Client: My target is a STAS/SEC14 domain-containing protein from Erythrobacteraceae: MGADMASLAPTFTVTRDDARREVHYALTGLFTIEAIDRFFEELRRVAGPFMEDRKGFRAIGDLRQYSVQPRDVAERMQMSQDISAKVGVTKMAIVYSSVLQMQQLRRVSNALDMGYFTEMAEALDWLRKD

My starting nanobody is: QVQLVESGGGLVQPGGSLRLSCVASGFTLSSNTIIVMGWFRQAPGKEREGLSRIIMFNPSFTSYSDSVKGRFTISRDNAKNTVYLQMNSLKPEDTAVYYCAREKDPTSADDEYDYWGQGTQVTVSS

Predicted complex (target, then binder):
């Protein structure tokens, strides 16, 4: 019993809410290093104005359909999360569907207020509280 | 022991160009590590001014102060373990000692730099 090959195809979206200063992203499937680097490039493009003005911004990732990743991709994602505070993220919510996903994504945060949720509405409510 | 050595400074006329190099030793510029480096300058009697920063992740993120944006470009060459500052359209106001530096903690929001080069003099004069 394995995952459907079509359900493993990597996809991503990244959008910016200028009024709320939020970056919203979603990842689905199983990534290669090449695919996750394309996601990082899009993330930099969309979040660029917030990174440049250095006024701080918040982020929310919908990872409910993001597979458990190979070690190299998981480590690459962790590196991206590790620089989030440096580039201006003040608060980040992650929405996940399984304990194994959450364990791959969870790190001790030194400068970034991180929250982990299984429901998007809960995550958004938390993200938007001061 | 981390060392940063700047070179490429000198005397140049207004409107001219220089390329500064910052050669690193004691650590490796690599796509597999998170390193933040910056260029700074200090003119006599003035406070040190941050000019440019590169966050070395793939892809790298670069930023510039308003005083140099559009004229200066930060870049890197991992094979030579070197960060560059290409300076174009130089003005007398750019006269200063130029330094490269590495941030202490690339995962922090703080912009504290803990390793500095010795500096290289740039003089823009007719």
């Amino acid at each position: 019993m394995g995952a459907d090959m079509a359900s493993l195809a990597p996809t991503f979206t990244v959008t910016r809410d200028d009024a709320r200063r939020e970056v919203h992203y979603a990842l689905t499937g199983l990534f290669t290093i090449e695919a996750i680097d394309r996601f990082f490039e899009e993330l930099r493009r969309v979040a660029g104005p917030f990174m440049e003005d250095r006024k701080g911004f918040r982020a929310i990732g919908d990872l409910r359909q993001y597979s458990v990743q190979p070690r190299d991709v998981a480590e690459r994602m962790q590196m991206s999360q590790d620089i989030s505070a440096k580039v201006g993220v003040t608060k980040m919510a992650i929405v996940y569907s399984s304990v194994l996903q959450m364990q791959q994504l969870r790190r001790v945060s030194n400068a970034l207020d991180m929250g982990y949720f299984t429901e998007m509405a809960e995550a958004l409510d938390w993200l938007r509280k001061d | 022991q981390v060392q940063l050595v700047e070179s490429g400074g000198g005397l140049v006329q207004p409107g001219g160009s220089l390329r500064l190099s910052c050669v690193a030793s004691g650590f490796t510029l690599s796509s597999n590590t998170i390193i933040v480096m910056g260029w700074f300058r200090q003119a006599p009697g003035k406070e040190r001014e941050g000019l440019s920063r590169i966050i070395m992740f793939n892809p790298s993120f670069t930023s510039y102060s308003d005083s140099v944006k559009g004229r200066f470009t930060i870049s890197r060459d991992n094979a030579k373990n070197t960060v560059y500052l290409q300076m174009n359209s130089l003005k007398p106001e750019d006269t200063a000692v130029y330094y490269c530096a590495r941030e202490k903690d690339p995962t922090s929001a703080d912009d504290e730099y803990d390793y500095w080069g010795q500096g290289t003099q740039v003089t823009v004069s007719s």

Where do they meet?

Consultant: On a mostly helical target surface, where hydrophobic F40, M51, M79, I83 and V87 lie among acidic D37 and D82 and basic R44, R54, R76 and K86. Numbering is sequential along each chain, not by an antibody scheme. All structures and outcomes here are model predictions, plausible but unverified by measurement.

Client: The first mutant is I55M/T107H. I55 in CDR2 rests on target I83, and T107 in CDR3 on target D82. What happens?

Consultant: It is less likely to bind, by the model. No reliable pose emerges, so contacts cannot explain why.

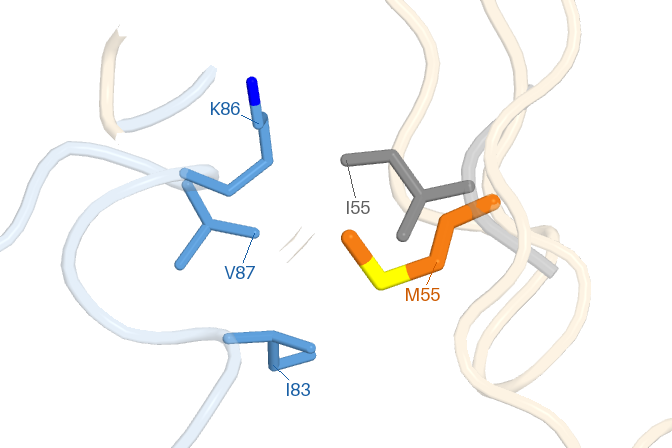
I55M near target I83, K86 and V87, with the old side chain gray, the new one orange and target residues blue. Dashes in these pictures mark polar contacts in a single prediction; the text counts only contacts that most of the models share.

Client: What about I34E/T107K? I34 in CDR1 lies against target M79 and I83, and T107 against target D82.

Consultant: Predicted binding is weaker. K107 touches target D82 without a salt bridge, while E34 leaves target M79 and approaches that same aspartate. Trading a hydrophobic contact for charge repulsion may be the cost.

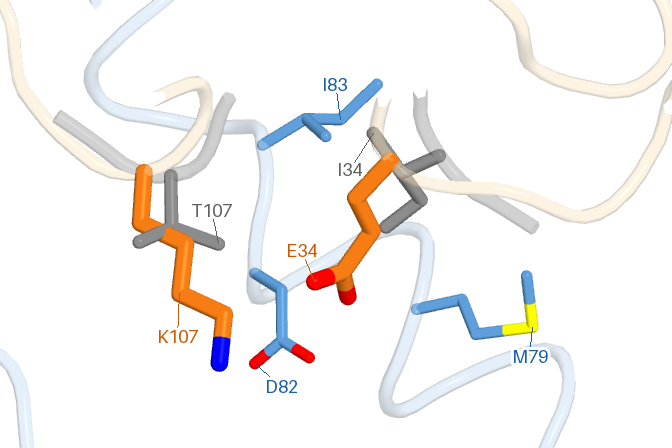
I34E/T107K beside target M79, D82 and I83.

Client: And S31R/R53Q? S31 in CDR1 grazes target M79, while R53 in CDR2 sits near the positive charges of target R54 and K86.

Consultant: This mutant is predicted to bind more weakly. R31 only brushes target D37, and Q53 hardly reaches the basic pair. Removing an apparent repulsion brings no net benefit here.

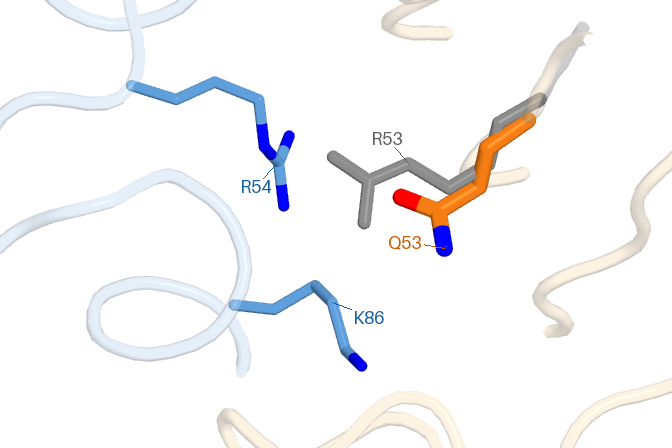
R53Q beside target R54 and K86.

Client: N32H/R53Y changes that arginine along with N32 in CDR1, which lightly touches target R76 and M79. How does it fare?

Consultant: By the model, it is far less likely to bind. Without a dependable pose, the cause stays open.

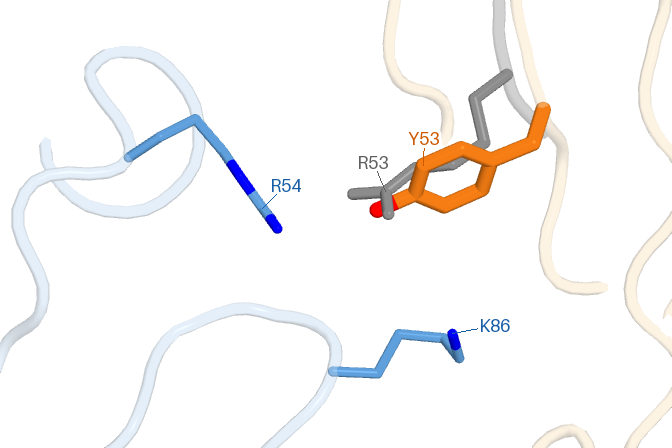
R53Y near target R54 and K86.

Client: Next is P59G/F61I in CDR2. P59 contacts target F40 and E41, and F61 contacts target R44 and M51.

Consultant: It is predicted to bind more tightly and replaces the starting design as the current lead. I61 keeps both partners, while G59 just skims target R44. Binder I55 reaches target V87 and binder R53 hydrogen-bonds to the target K86 backbone, though binder F57 loses some packing. A more flexible loop with a smaller hydrophobe may settle better, but neither substitution can be credited alone.

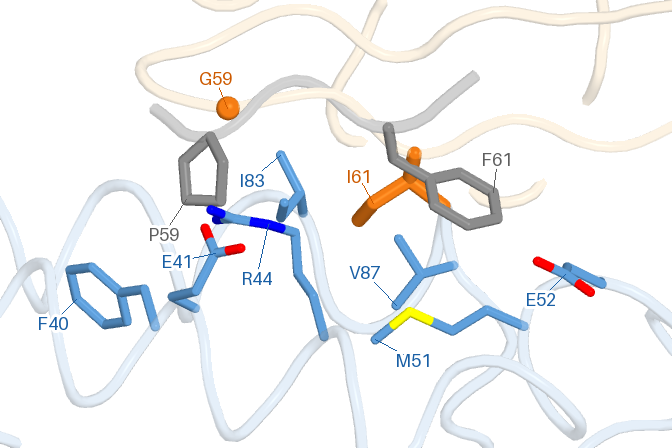
P59G/F61I among target F40, E41, R44, M51 and V87.

Client: On that background, what does I34P/T62V do? I34 touches target M79 and I83, and T62 in CDR2 grazes target E52.

Consultant: The model expects weaker binding. P34 keeps only target I83, and V62 makes glancing contact with target M51 and V87. Several contacts with target K86 also disappear, perhaps because proline reshapes CDR1.

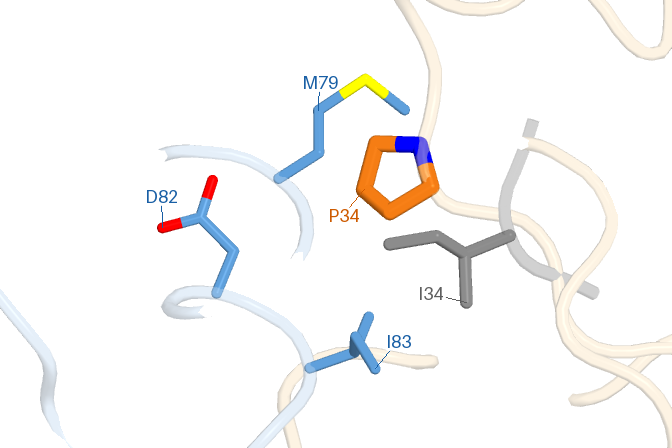
I34P beside target M79, D82 and I83.

Client: What about I61D alone, where isoleucine lies against target R44 and M51?

Consultant: It is predicted to bind far more weakly. D61 scarcely reaches target M51 and forms no salt bridge with target R44. This spot probably needs nonpolar bulk against the methionine and the arginine's hydrocarbon stem, despite the nearby positive charge.

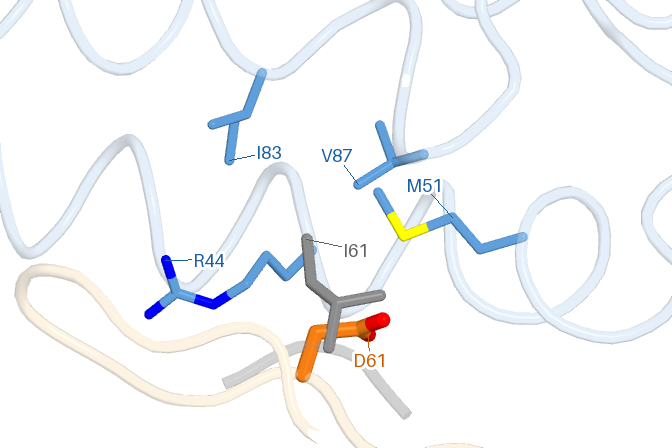
I61D near target R44, M51, I83 and V87.

Client: And I55W? In the current lead, I55 nestles against target K86 and V87.

Consultant: Binding becomes far less likely, by the model, and no convincing pose is found. Tryptophan may simply be too large for the space.

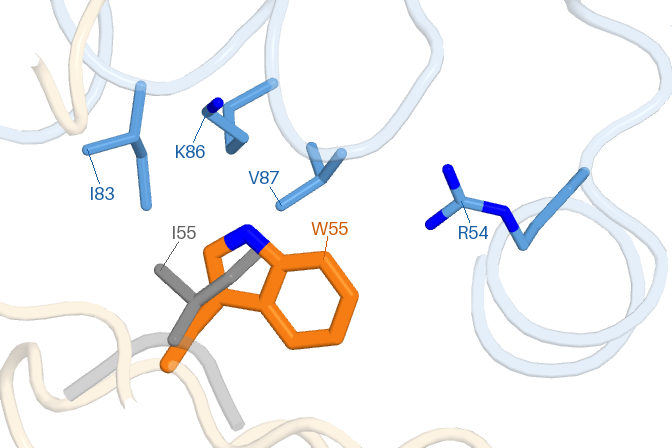
I55W near target R54, I83, K86 and V87.

Client: E103D/T107K changes CDR3. E103 forms a salt bridge with target K86, and T107 touches target D82.

Consultant: Tighter binding is predicted, making this the current lead. D103 keeps its salt bridge, K107 adds one to target D82, and binder D105 gains a backbone hydrogen bond to target K86. Lysine made no such bridge alongside I34E, so its value probably depends on its neighbours, possibly including the shorter acid.

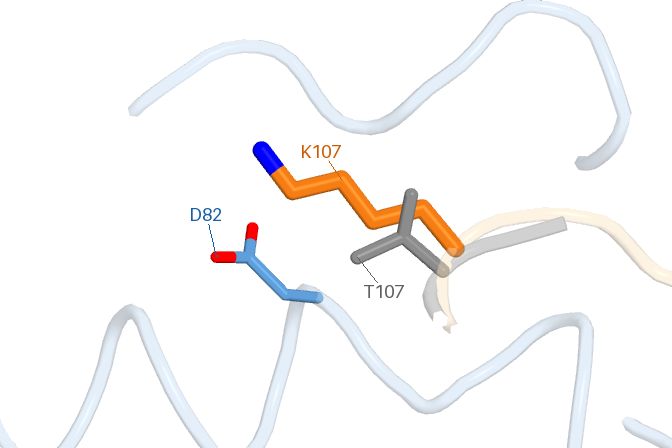
T107K beside target D82.

Client: What of N58T in CDR2? N58 hydrogen-bonds to target D37.

Consultant: This mutant is predicted to bind more tightly and becomes the current lead. T58 rests against target D37 and hydrogen-bonds to target R44, while binder S31 and N32 gain hydrogen bonds to target R76. Threonine offers both a methyl and a hydroxyl, which may seat CDR2 so that CDR1 can engage.

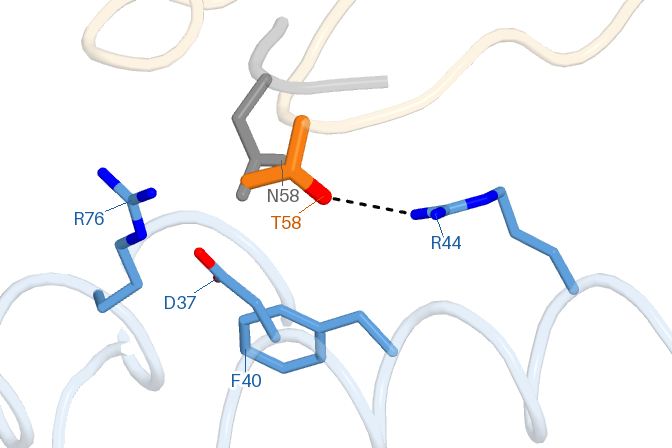
N58T among target D37, F40, R44 and R76.

Client: And D111Q? D111 in CDR3 makes salt bridges with target R54 and K86.

Consultant: Modelled binding weakens. Q111 only brushes those residues, suggesting that a neutral amide cannot stand in for the negative charge.

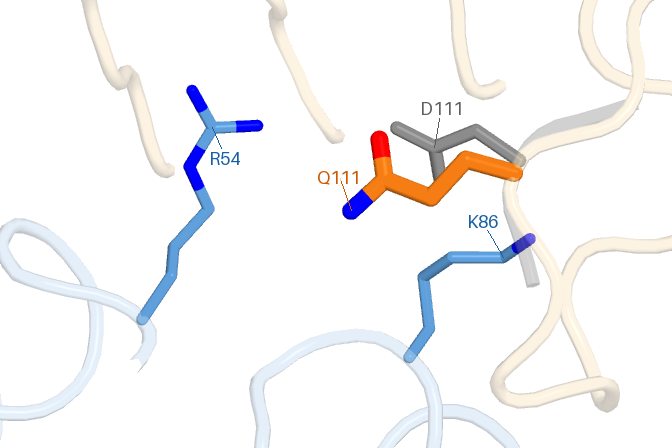
D111Q beside target R54 and K86.

Client: How about T58K/I61D? T58 contacts target D37 and R44, and I61 contacts target R44 and M51.

Consultant: The prediction is much weaker binding. K58 lands beside the like charge of target R76, which loses its hydrogen bonds to CDR1, and D61 gives up most of its packing. I61D is already damaging alone, so the lysine's share is uncertain.

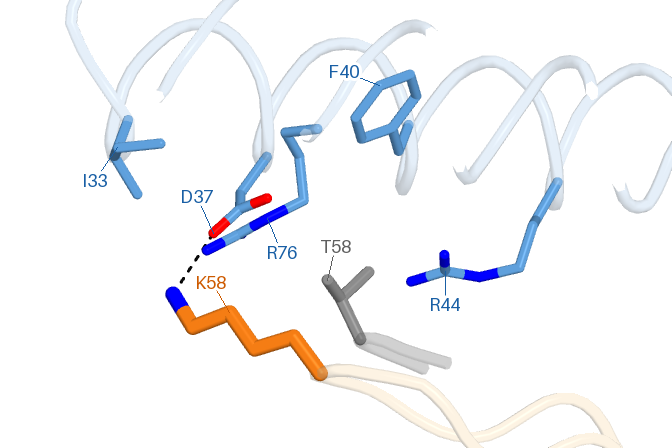
T58K among target D37, F40, R44 and R76.

Client: Consider N32I/S60W. N32 hydrogen-bonds to target R76, and S60 in CDR2 grazes target R44.

Consultant: It is expected to bind far more weakly. W60 spreads across target F40, R44, M51 and I83, but CDR1 loses its bonds to target R76, and binder F57 loses target F40. The new packing apparently cannot repay those losses.

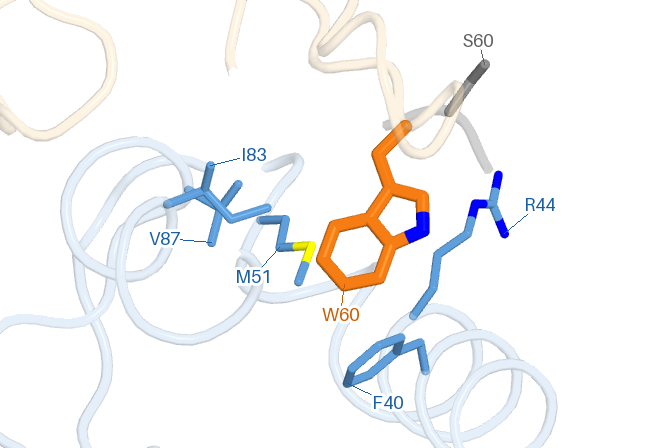
S60W among target F40, R44, M51, I83 and V87.

Client: What about D103E/K107V? D103 and K107 form salt bridges with target K86 and D82, respectively.

Consultant: The model has it binding more weakly. E103 retains its bridge, but V107 merely touches target D82, and binder D105 loses its backbone bond to target K86. The missing charge, the longer acid or both could be responsible.

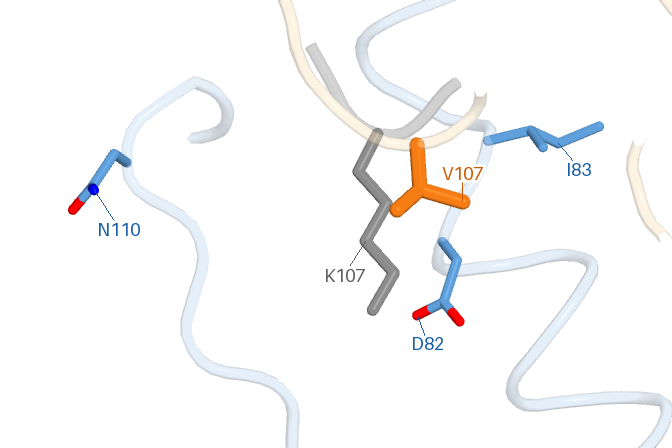
K107V near target D82, I83 and N110.

Client: And I34V/T58Y? I34 lies on target M79 and I83, while T58 engages target D37 and R44.

Consultant: Predicted binding is about the same, so the current lead stays. V34 keeps both partners. Y58 hydrogen-bonds to target D37 and R76 and lies against target F40 and E41, but CDR1 loses its bonds to target R76. Gains and losses may cancel.

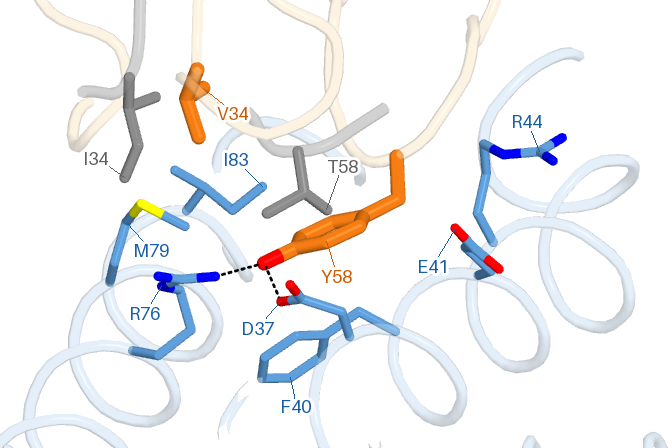
I34V/T58Y among target D37, F40, E41, R44, R76, M79 and I83.

Client: What does S31Q do? S31 has a backbone hydrogen bond with target R76.

Consultant: It leaves predicted binding essentially unchanged and is not kept. Q31 only skims target R76, so that bond probably contributes little by itself.

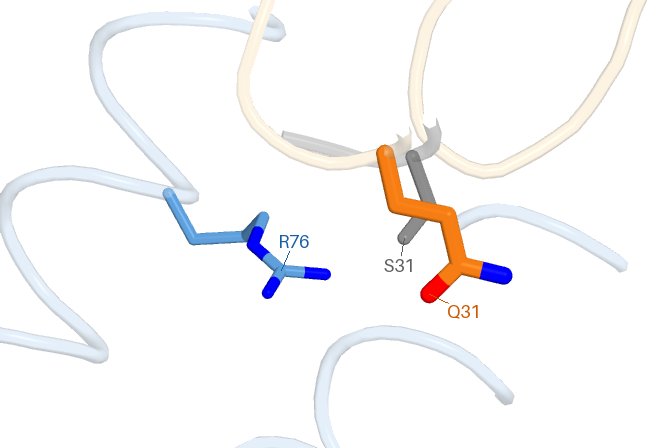
S31Q beside target R76.

Client: How does F57Q/D111H fare? F57 in CDR2 sits among target F40, R76, M79 and S80, and D111 bridges target R54 and K86.

Consultant: It is far less likely to bind, by the model. There is no trustworthy pose, but losing aromatic packing and salt bridges together is a plausible cause.

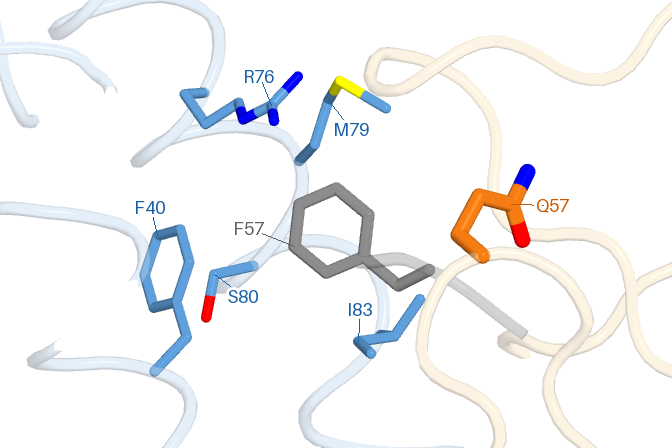
F57Q laid onto the current lead's pose, near target F40, R76, M79, S80 and I83.

Client: And R53A alone? R53 still sits near the like charges of target R54 and K86.

Consultant: Much weaker binding is predicted. A53 makes no lasting target contact, and binder S31 and T58 lose their hydrogen bonds to target R76 and R44. Arginine may support the loop arrangement, though its own contacts do not explain so large an effect.

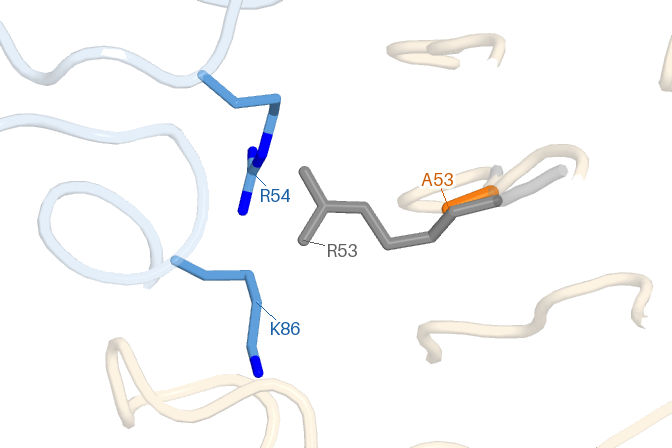
R53A beside target R54 and K86.

Client: Which design is best overall?

Consultant: The current lead, N58T/P59G/F61I/E103D/T107K, has a confidently modelled interface and is predicted to bind far more tightly than the start. Its sequence is: QVQLVESGGGLVQPGGSLRLSCVASGFTLSSNTIIVMGWFRQAPGKEREGLSRIIMFTGSITSYSDSVKGRFTISRDNAKNTVYLQMNSLKPEDTAVYYCARDKDPKSADDEYDYWGQGTQVTVSS

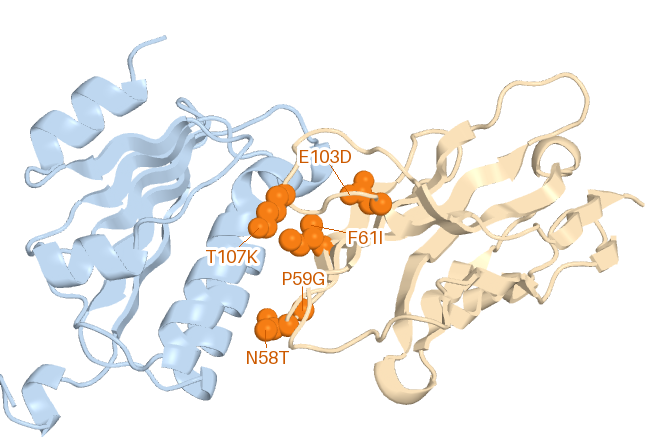
The final complex, with the target pale blue, the binder pale orange and the substituted side chains as orange spheres.

Client: So what does this target want from a binder?

Consultant: The predictions favor hydrophobic packing flanked by matched charges. On the binder, that means modest aliphatic side chains at 34, 55 and 61, facing target M79 and I83, K86 and V87, and R44 and M51, respectively, with aromatic F57 retained against target F40. Threonine suits 58, tyrosine appears tolerated there, and glycine at 59 works alongside I61. A polar residue at 32 can reach target R76.

In CDR3, they favor aspartates at 103 and 111 toward the target's R54 and K86 patch, and lysine at 107 toward target D82, though the preferences at 103 and 107 come from paired substitutions. They also favor keeping binder R53, however awkward its charge looks.

They argue against aspartate at 61, tryptophan at 55 and a neutral residue at 111. With less certainty, they disfavor glutamate or proline at 34, lysine at 58 and tryptophan at 60. Extra contacts bring no predicted gain here when they cost CDR1 its hold on target R76.